# A three-helix minibinder against a Campylobacter DUF234 protein

The surface covered by the binder is a largely helical face of a DUF234 domain-containing protein from Campylobacter, rich in aromatic and aliphatic side chains and bordered by lysines. The 63-residue minibinder lays its first and third helices across this face, while the second contributes little contact. All the structures and binding effects described here are computed, and none is measured.

Target sequence: MQDKIHFKSNFARFWFRYCEPNLDLLKEAKTDQVLDIIKNDFLLYCSLPFELASIKLLSHHLNIPSKLISSYWNKKDEIDIFIDQDGFIIVGEVKYKDRKICKNVLNILKAKCQNANIKPNLIVLFSKSGFSNELLSLKDDKILLFGLEHFKEILWNS

Starting binder: DDDDDDDLVLRAILYVIYVFNNKKKSSKDDQKEAIKMIRKIEKKASSGSKIIVKFLIKIVKSL

A model of the two together, with the target as the first chain:
């Protein structure tokens, strides 16, 4: 009767990735061995939580429910963030990479929009590792850049 | 404020990501602040989520 696994639950994803497969070790109090397993894999694990956090940050910034923030895909392209509020269109990309986002990511996103006949009113980019100086120097109020420093406000504001 | 348990876990993970990503100069101050904030999350978290948050604290301590 109960649902034991939720793909969107941060608890379930951690539990079934690291704890459930290693219950024998946990029952034997070998938590250091489980910790080593987690540490070797944790950066891969974190990409989805980073995406979810980016959606929450965007929801707060725009003052809209996070359920209205979705993705877009067709046969050729995928866009991480897509919002259509009565013709006001917001698109975005979330990058969990060890290097800075450069202007090519913006240009690729614009090309995807052109190919899909999407005319975005706002473009949002989220980066784990920051942005190139070229992107940071753009003075275009239609483009918002969110780095890890922007997540601090939602972390402190409960 | 809403103390959504899944939100608490997500915020704890974000603190770990923050410390991990700033390792160019991983100051002990950043590490200590993250542990302090994750411990506050642990106190609010459900019994099951406390287990996960305790692992997150250990990860930060080992960086």
């Amino acid at each position: 009767m109960q649902d034991k696994i939720h793909f969107k639950s941060n608890f379930a994803r951690f539990w079934f990735r690291y704890c459930e497969p290693n219950l024998d070790l946990l029952k034997e109090a070998k938590t250091d061995q489980v910790l080593d397993i987690i540490k070797n894999d944790f950066l891969l694990y974190c990409s989805l939580p980073f995406e979810l956090a980016s959606i929450k940050l965007l929801s707060h910034h725009l003052n809209i429910p996070s359920k209205l923030i979705s993705s877009y895909w067709n046969k050729k392209d995928e866009i991480d963030i897509f919002i259509d509020q009565d013709g006001f269109i917001i698109v975005g990309e979330v990058k969990y990479k060890d290097r800075k986002i450069c202007k090519n990511v913006l240009n690729i996103l614009k090309a995807k929009c052109q190919n899909a006949n999407i005319k975005p009113n706002l473009i949002v980019l989220f980066s784990k590792s920051g942005f190139s100086n070229e992107l940071l120097s753009l003075k275009d109020d239609k483009i918002l850049l969110f780095g890890l420093e922007h997540f601090k406000e939602i972390l402190w504001n409960s | 404020d809403d103390d959504d348990d899944d939100d608490l876990v997500l915020r704890a993970i974000l603190y770990v990501i923050y410390v991990f990503n700033n390792k160019k100069k991983s100051s002990k101050d950043d590490q200590k602040e993250a542990i302090k904030m994750i411990r506050k999350i642990e106190k609010k978290a459900s019994s099951g989520s406390k287990i996960i948050v305790k692992f997150l604290i250990k990860i930060v301590k080992s960086l």

Edits always refer to the binder. Each trial is compared with the reference, the best design up to that point, and its edits are carried forward only if it improves on that design.

## Helix 3 and the surface around target F42

Trial 1 combines V16F and G48F and is predicted to weaken binding. In helix 1, the ring at position 16 keeps valine's contact with target F42 and adds C46. In helix 3, the ring at 48 lies against target F11 and W15, where glycine only grazed F11. However, binder D6 and N21 each lose a backbone hydrogen bond, so the added bulk may disturb the seating of helix 1.

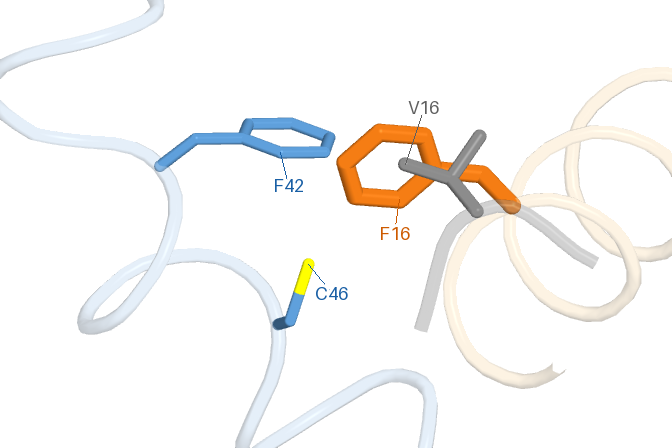
V16F beside target F42 and C46, with the old side chain in gray, the new one in orange and target residues in blue. Only one of the repeated predictions is pictured each time, with dashes for its possible hydrogen bonds; some don't hold up in repeat predictions, and the text doesn't count them.

With K58S and I59W, trial 2 comes out behind in the prediction. Serine gives up most of lysine's contact with target L35, while tryptophan extends position 59 from target I38 and F42 to L35 and K39. Binder L56 and F20 lose their contacts with target F42 and L43, respectively. The large ring may crowd its neighbours, though the shortened residue 58 could also be responsible.

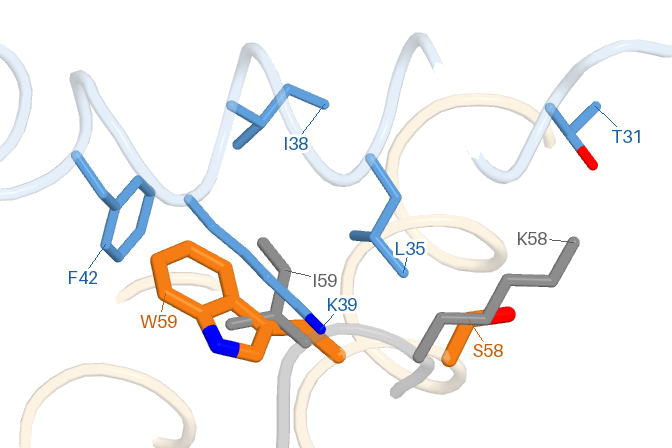
K58S and I59W with target L35, I38, K39 and F42.

I51V and F55Y, in trial 3, are predicted to be neutral. The shorter valine nearly loses touch with target W15, and tyrosine sits against target F14, V34, L35 and I38 just as phenylalanine did. This greasy patch apparently accepts a ring bearing a hydroxyl, without rewarding it.

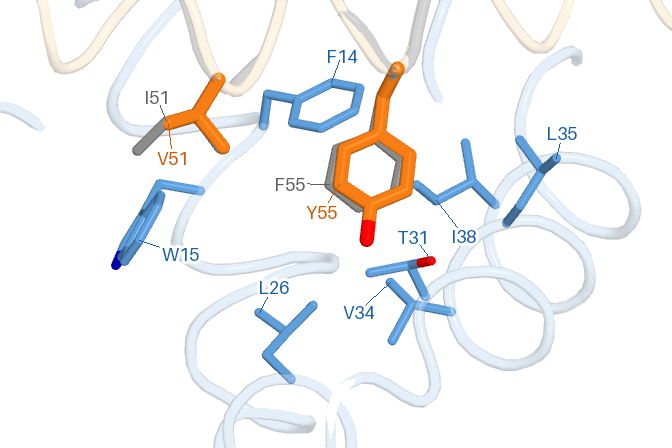
I51V and F55Y among target F14, W15, V34, L35 and I38.

Trial 4 introduces F20M and S62K, which are predicted to be tolerated. Flexible methionine retains target L43 and also reaches F42. At the end of helix 3, lysine trades serine's hydrogen bond to target K39 for contact with L35. That bond may matter little, or the new packing may offset its loss.

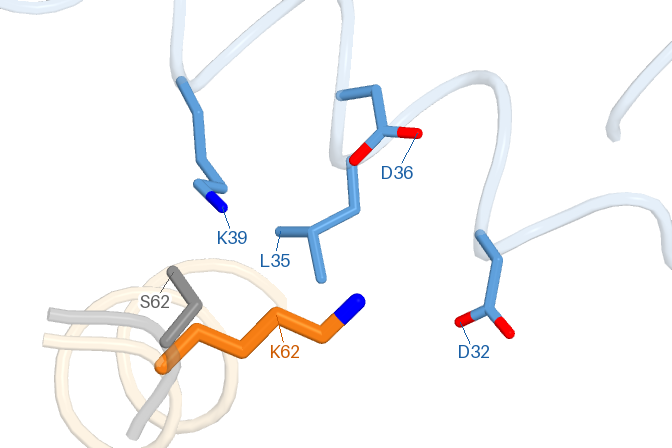
S62K near target L35 and K39.

## Helix 1 and the aromatic patch under helix 3

In trial 5, R11E and L14M leave predicted binding about the same. Glutamate loses arginine's packing against target L155 and only brushes W156. Methionine keeps target A53 and F151 and exchanges L155 for F50. A gain at one position could be hiding a loss at the other.

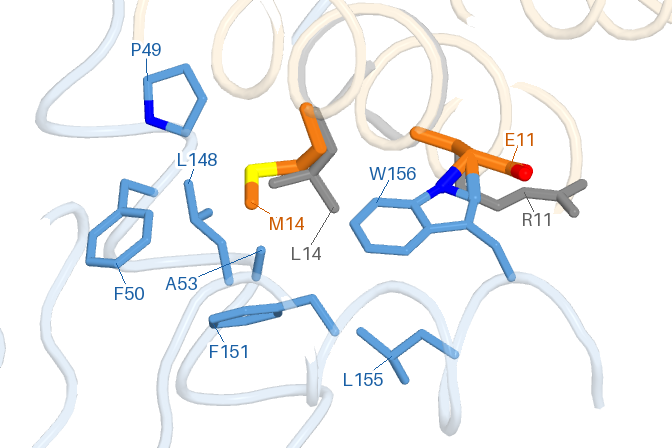
R11E and L14M with target F50, A53, F151, L155 and W156.

Trial 6 pairs L10H with G48K and is predicted to strengthen binding. Histidine keeps leucine's contacts with target N10, P49, L52, A53 and K56, and adds hydrogen bonds to K56 and the backbone of P49. A ring that can both donate and accept hydrogen bonds plausibly suits this partly polar site. Lysine 48 now rests against target F11, and replacing glycine may also steady helix 3. Neither edit can take sole credit, and both enter the reference.

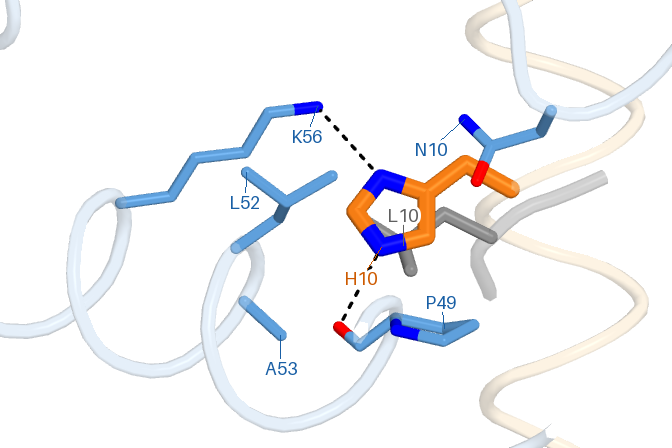
L10H among target N10, P49, L52, A53 and K56.

Y18W and I59M make trial 7 about as likely to bind as the new reference, by the model. Tryptophan meets the same target residues as tyrosine: L148, K152 and W156. Methionine keeps target F42 and adds I38 and K39. Both edits preserve the general character of the side chain, which may explain the lack of effect.

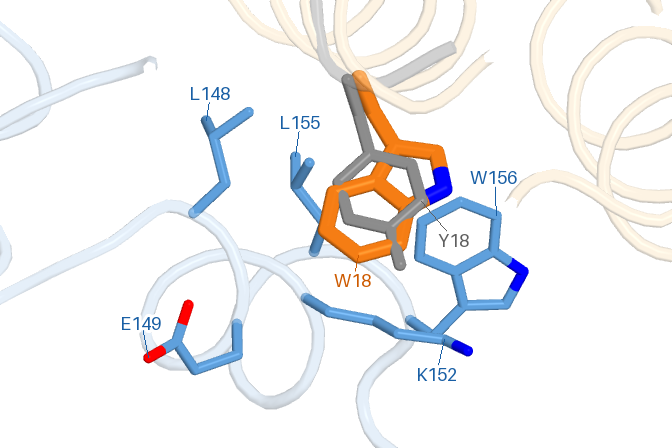
Y18W beside target L148, K152 and W156.

The edits of trial 8, V9Y and I52V, are predicted to be highly damaging. Tyrosine keeps valine's contact with target N10, adds F11 and forms a hydrogen bond to Y45. Valine 52 retains target F11 and F14 and gains W15. These look like local gains, but binder D6 loses target S9, and binder Y15 loses both its packing and its hydrogen bond with target L155. One possible reading is that a large ring at position 9 shifts helix 1, although I52V may contribute.

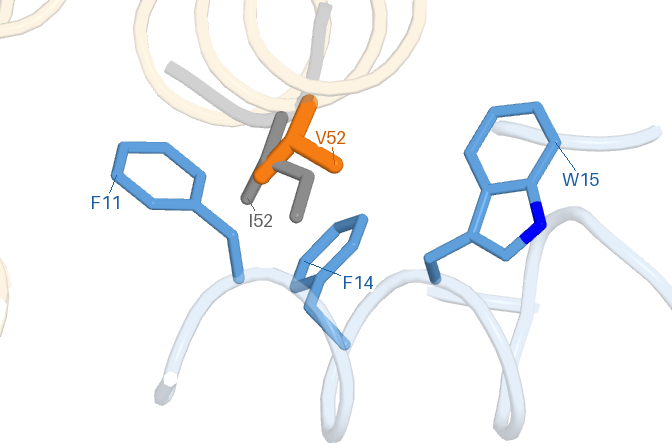
I52V against target F11, F14 and W15.

Trial 9 tests I51E and F55M, with a neutral predicted effect. Glutamate drops isoleucine's contact with target W15. Methionine keeps target V34 and L35 and finds C19, but gives up F14, L26, T31 and I38. The contacts do not explain why so much lost packing costs so little.

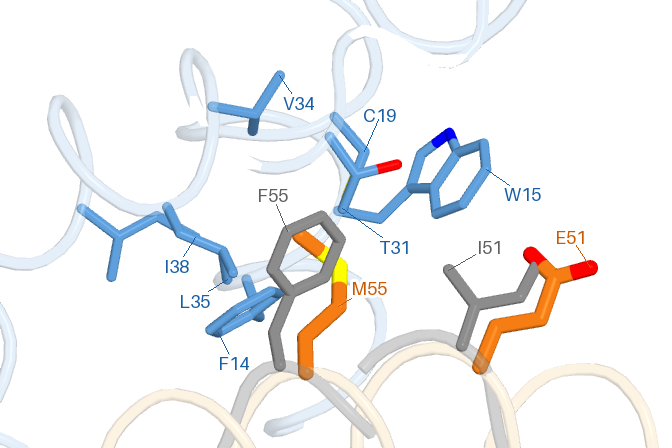
I51E and F55M with target F14, W15, C19, V34, L35 and I38.

## The middle and far end of helix 1

Y15F and N21D are predicted to be tolerated in trial 10. Phenylalanine still lies against target L155 and W156 but lacks the hydroxyl that bonded to the L155 backbone. Aspartate loses asparagine's hydrogen bonds to target Y96 and K128 and makes only glancing contact with K128 and L148. These bonds seem dispensable, perhaps because water can satisfy polar groups at the edge of an interface.

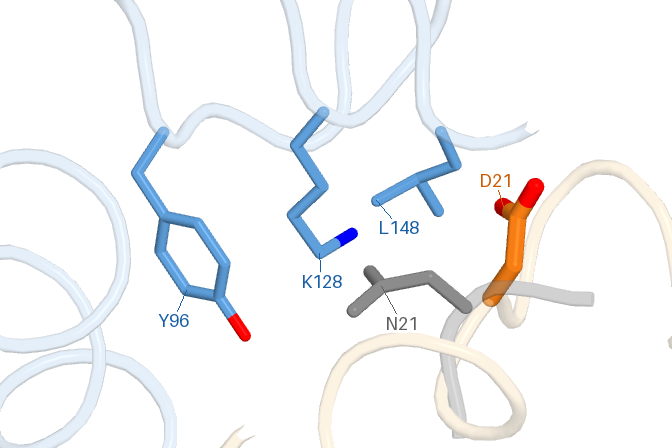
N21D near target Y96, K128 and L148.

Trial 11, carrying L14Y and I17N, falls far behind in the prediction. Tyrosine adds target F50 and F151 to leucine's contacts with A53 and L155. Asparagine keeps target C46 and Y96, gaining a hydrogen bond to Y96, but loses F50. Both positions face a largely nonpolar surface, where removing water from an amide or hydroxyl can cost more than one hydrogen bond returns. Tyrosine may also be too bulky.

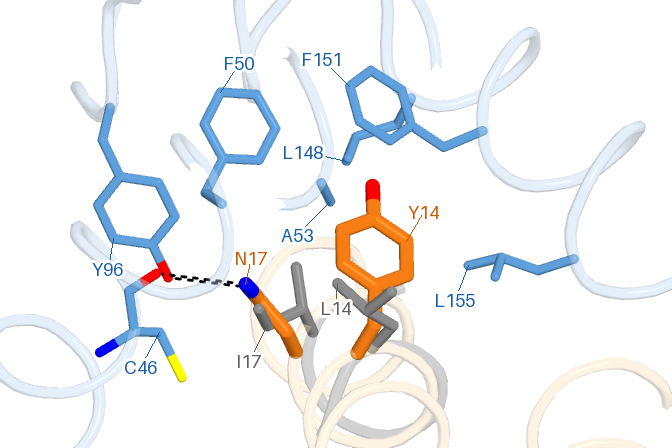
L14Y and I17N with target C46, F50, A53, Y96, F151 and L155.

For trial 12 the edits are L14M and D30L, and the pair is predicted to be beneficial. Methionine reaches target F50, A53, F151 and L155, as tyrosine did, but with a slender, flexible chain and no hydroxyl. In helix 2, aspartate 30 only skimmed target K152, and leucine makes no lasting target contact. It might act through the binder's own fold, since binder M37 now meets target W156. L14M brought no predicted gain alongside R11E on an earlier reference, so the credit stays with the pair. Both edits join the reference.

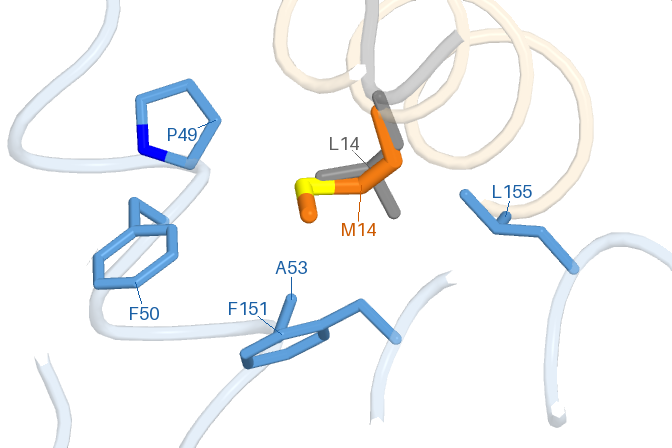
L14M among target F50, A53, F151 and L155.

Trial 13 applies D3E and Y15F, and predicted binding hardly moves. Neither acidic residue at position 3 holds a contact with the target. Phenylalanine again keeps the packing on target L155 and W156 without the hydrogen bond, suggesting that the hydroxyl adds little.

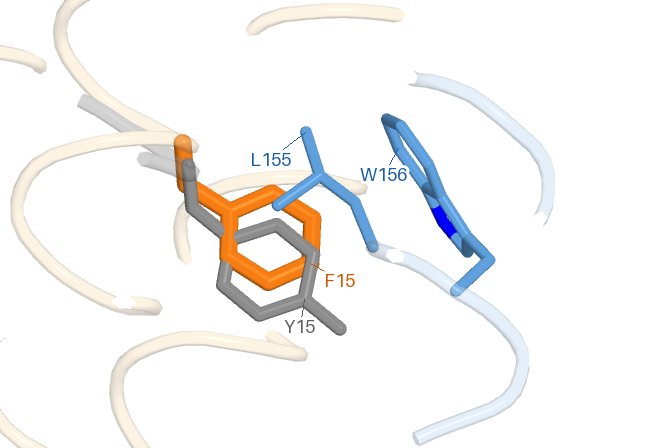
Y15F beside target L155 and W156.

## Binder position 59 and the rim near target W156

S49A with I59F makes trial 14 less likely to bind, by the model. Alanine, like serine, scarcely reaches target F11. Phenylalanine adds target K39 to isoleucine's contacts with L35, I38 and F42, while neighbouring binder K58 loses L35. These small changes do not clearly account for the setback.

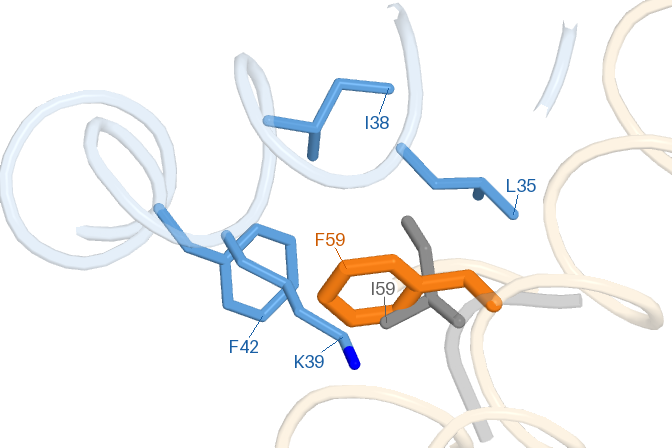
I59F against target L35, I38, K39 and F42.

In trial 15, D2A and Y15F are predicted to be neutral. Position 2 has no stable target contact before or after, so its charge seems unimportant. Phenylalanine 15 preserves the packing on target L155 and W156 and again forgoes the hydrogen bond.

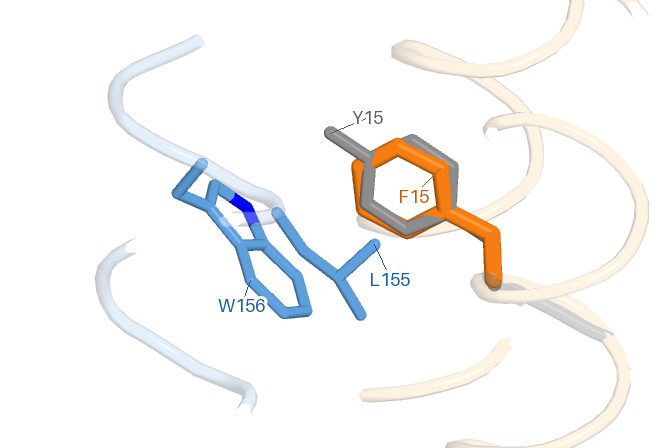
Y15F next to target L155 and W156.

Trial 16 joins D2A to E33D and comes out level in the prediction. Position 2 stays clear of the target, and either acid at position 33 in helix 2 merely brushes target W156. With so little contact at stake, little change is expected.

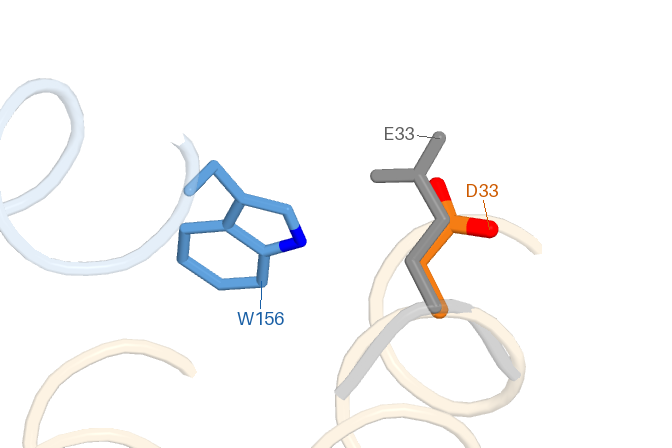
E33D near target W156.

Y15F and I59F together, in trial 17, are predicted to be tolerated. Position 15 keeps its packing without its hydrogen bond. Phenylalanine 59 again adds target K39, and binder K58 again loses target L35. The same local changes accompanied the setback in trial 14, so a ring at 59 is not always costly, and S49A or the combination may have mattered there.

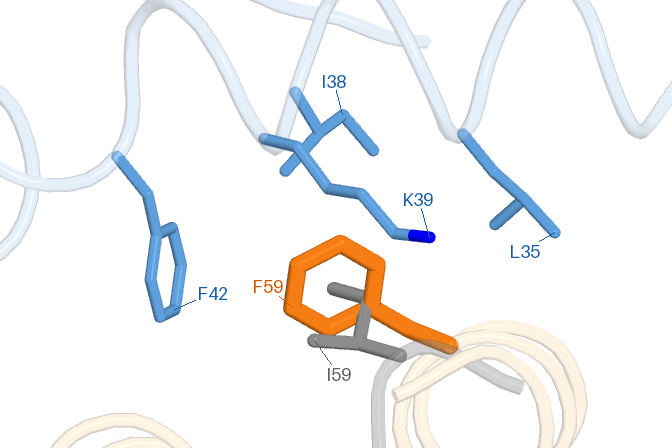
I59F with target L35, I38, K39 and F42.

Trial 18 brings in N21Y and I59Q and is predicted to weaken binding greatly. Tyrosine loses asparagine's hydrogen bonds to target Y96 and K128 and its contact with L148, lying instead against L43 and K128. Glutamine loses target F42 and only grazes L35, I38 and K39. Since the hydrogen bonds were also lost in trial 10 at no evident cost, likelier causes are the bulk at 21, a polar amide on the greasy patch at 59, or both.

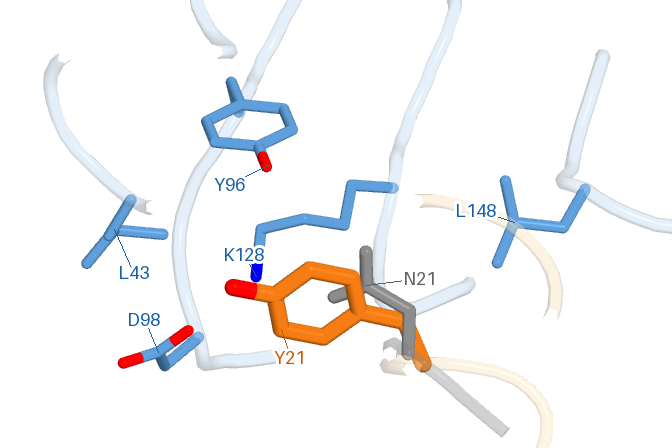
N21Y with target L43, Y96, K128 and L148.

With Y15F and E33D, trial 19 shows no real change in predicted binding. Phenylalanine stays against target L155 and W156 without the hydrogen bond, and aspartate, like glutamate, makes only faint contact with W156. Each edit repeats its behaviour with other partners.

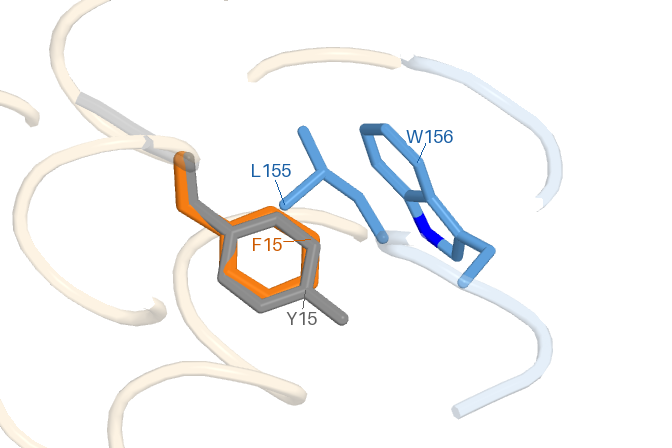
Y15F alongside target L155 and W156.

## The whole interface

The best design is that of trial 12, carrying L10H, L14M, D30L and G48K. It is more likely to bind than the starting design, by the model, and its interface is predicted with confidence.

Final binder: DDDDDDDLVHRAIMYVIYVFNNKKKSSKDLQKEAIKMIRKIEKKASSKSKIIVKFLIKIVKSL

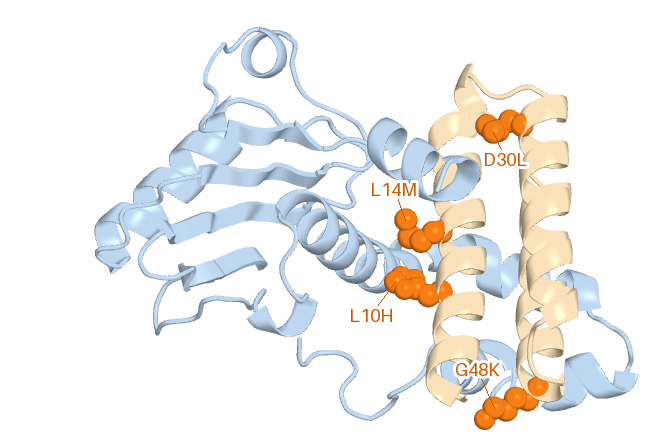
The final complex, with the target in pale blue, the binder in pale orange and side chains that differ from the start as orange spheres.

The predictions favor a nonpolar centre on helix 1, with binder M14 against target F50, A53, F151 and L155, and binder I17 against target C46, F50 and Y96. Beside it, they favor histidine at binder position 10, which both packs and hydrogen bonds with target P49 and K56. Aromatic rings suit binder positions 15 and 18 near target W156, and the hydroxyl at 15 appears optional. Position 21 accepts a small polar residue.

On helix 3, the predictions favor hydrophobic side chains at binder positions 52, 55 and 59, covering target F11, F14, V34, I38 and F42. Position 55 accepts phenylalanine, tyrosine or methionine, while isoleucine or methionine is the safer choice at 59. Lysine at 48 and leucine at 30 belong to the favored design, though their separate contributions are unknown.

The predictions lean against polar amides at binder positions 17 and 59, large rings at 9, 14, 16, 21 and 48, and tryptophan at 59. Each warning rests on paired edits and is therefore tentative. Overall, they favor side chains that fit the available space and match its polarity, since extra contact from bulk alone repeatedly brings no predicted gain.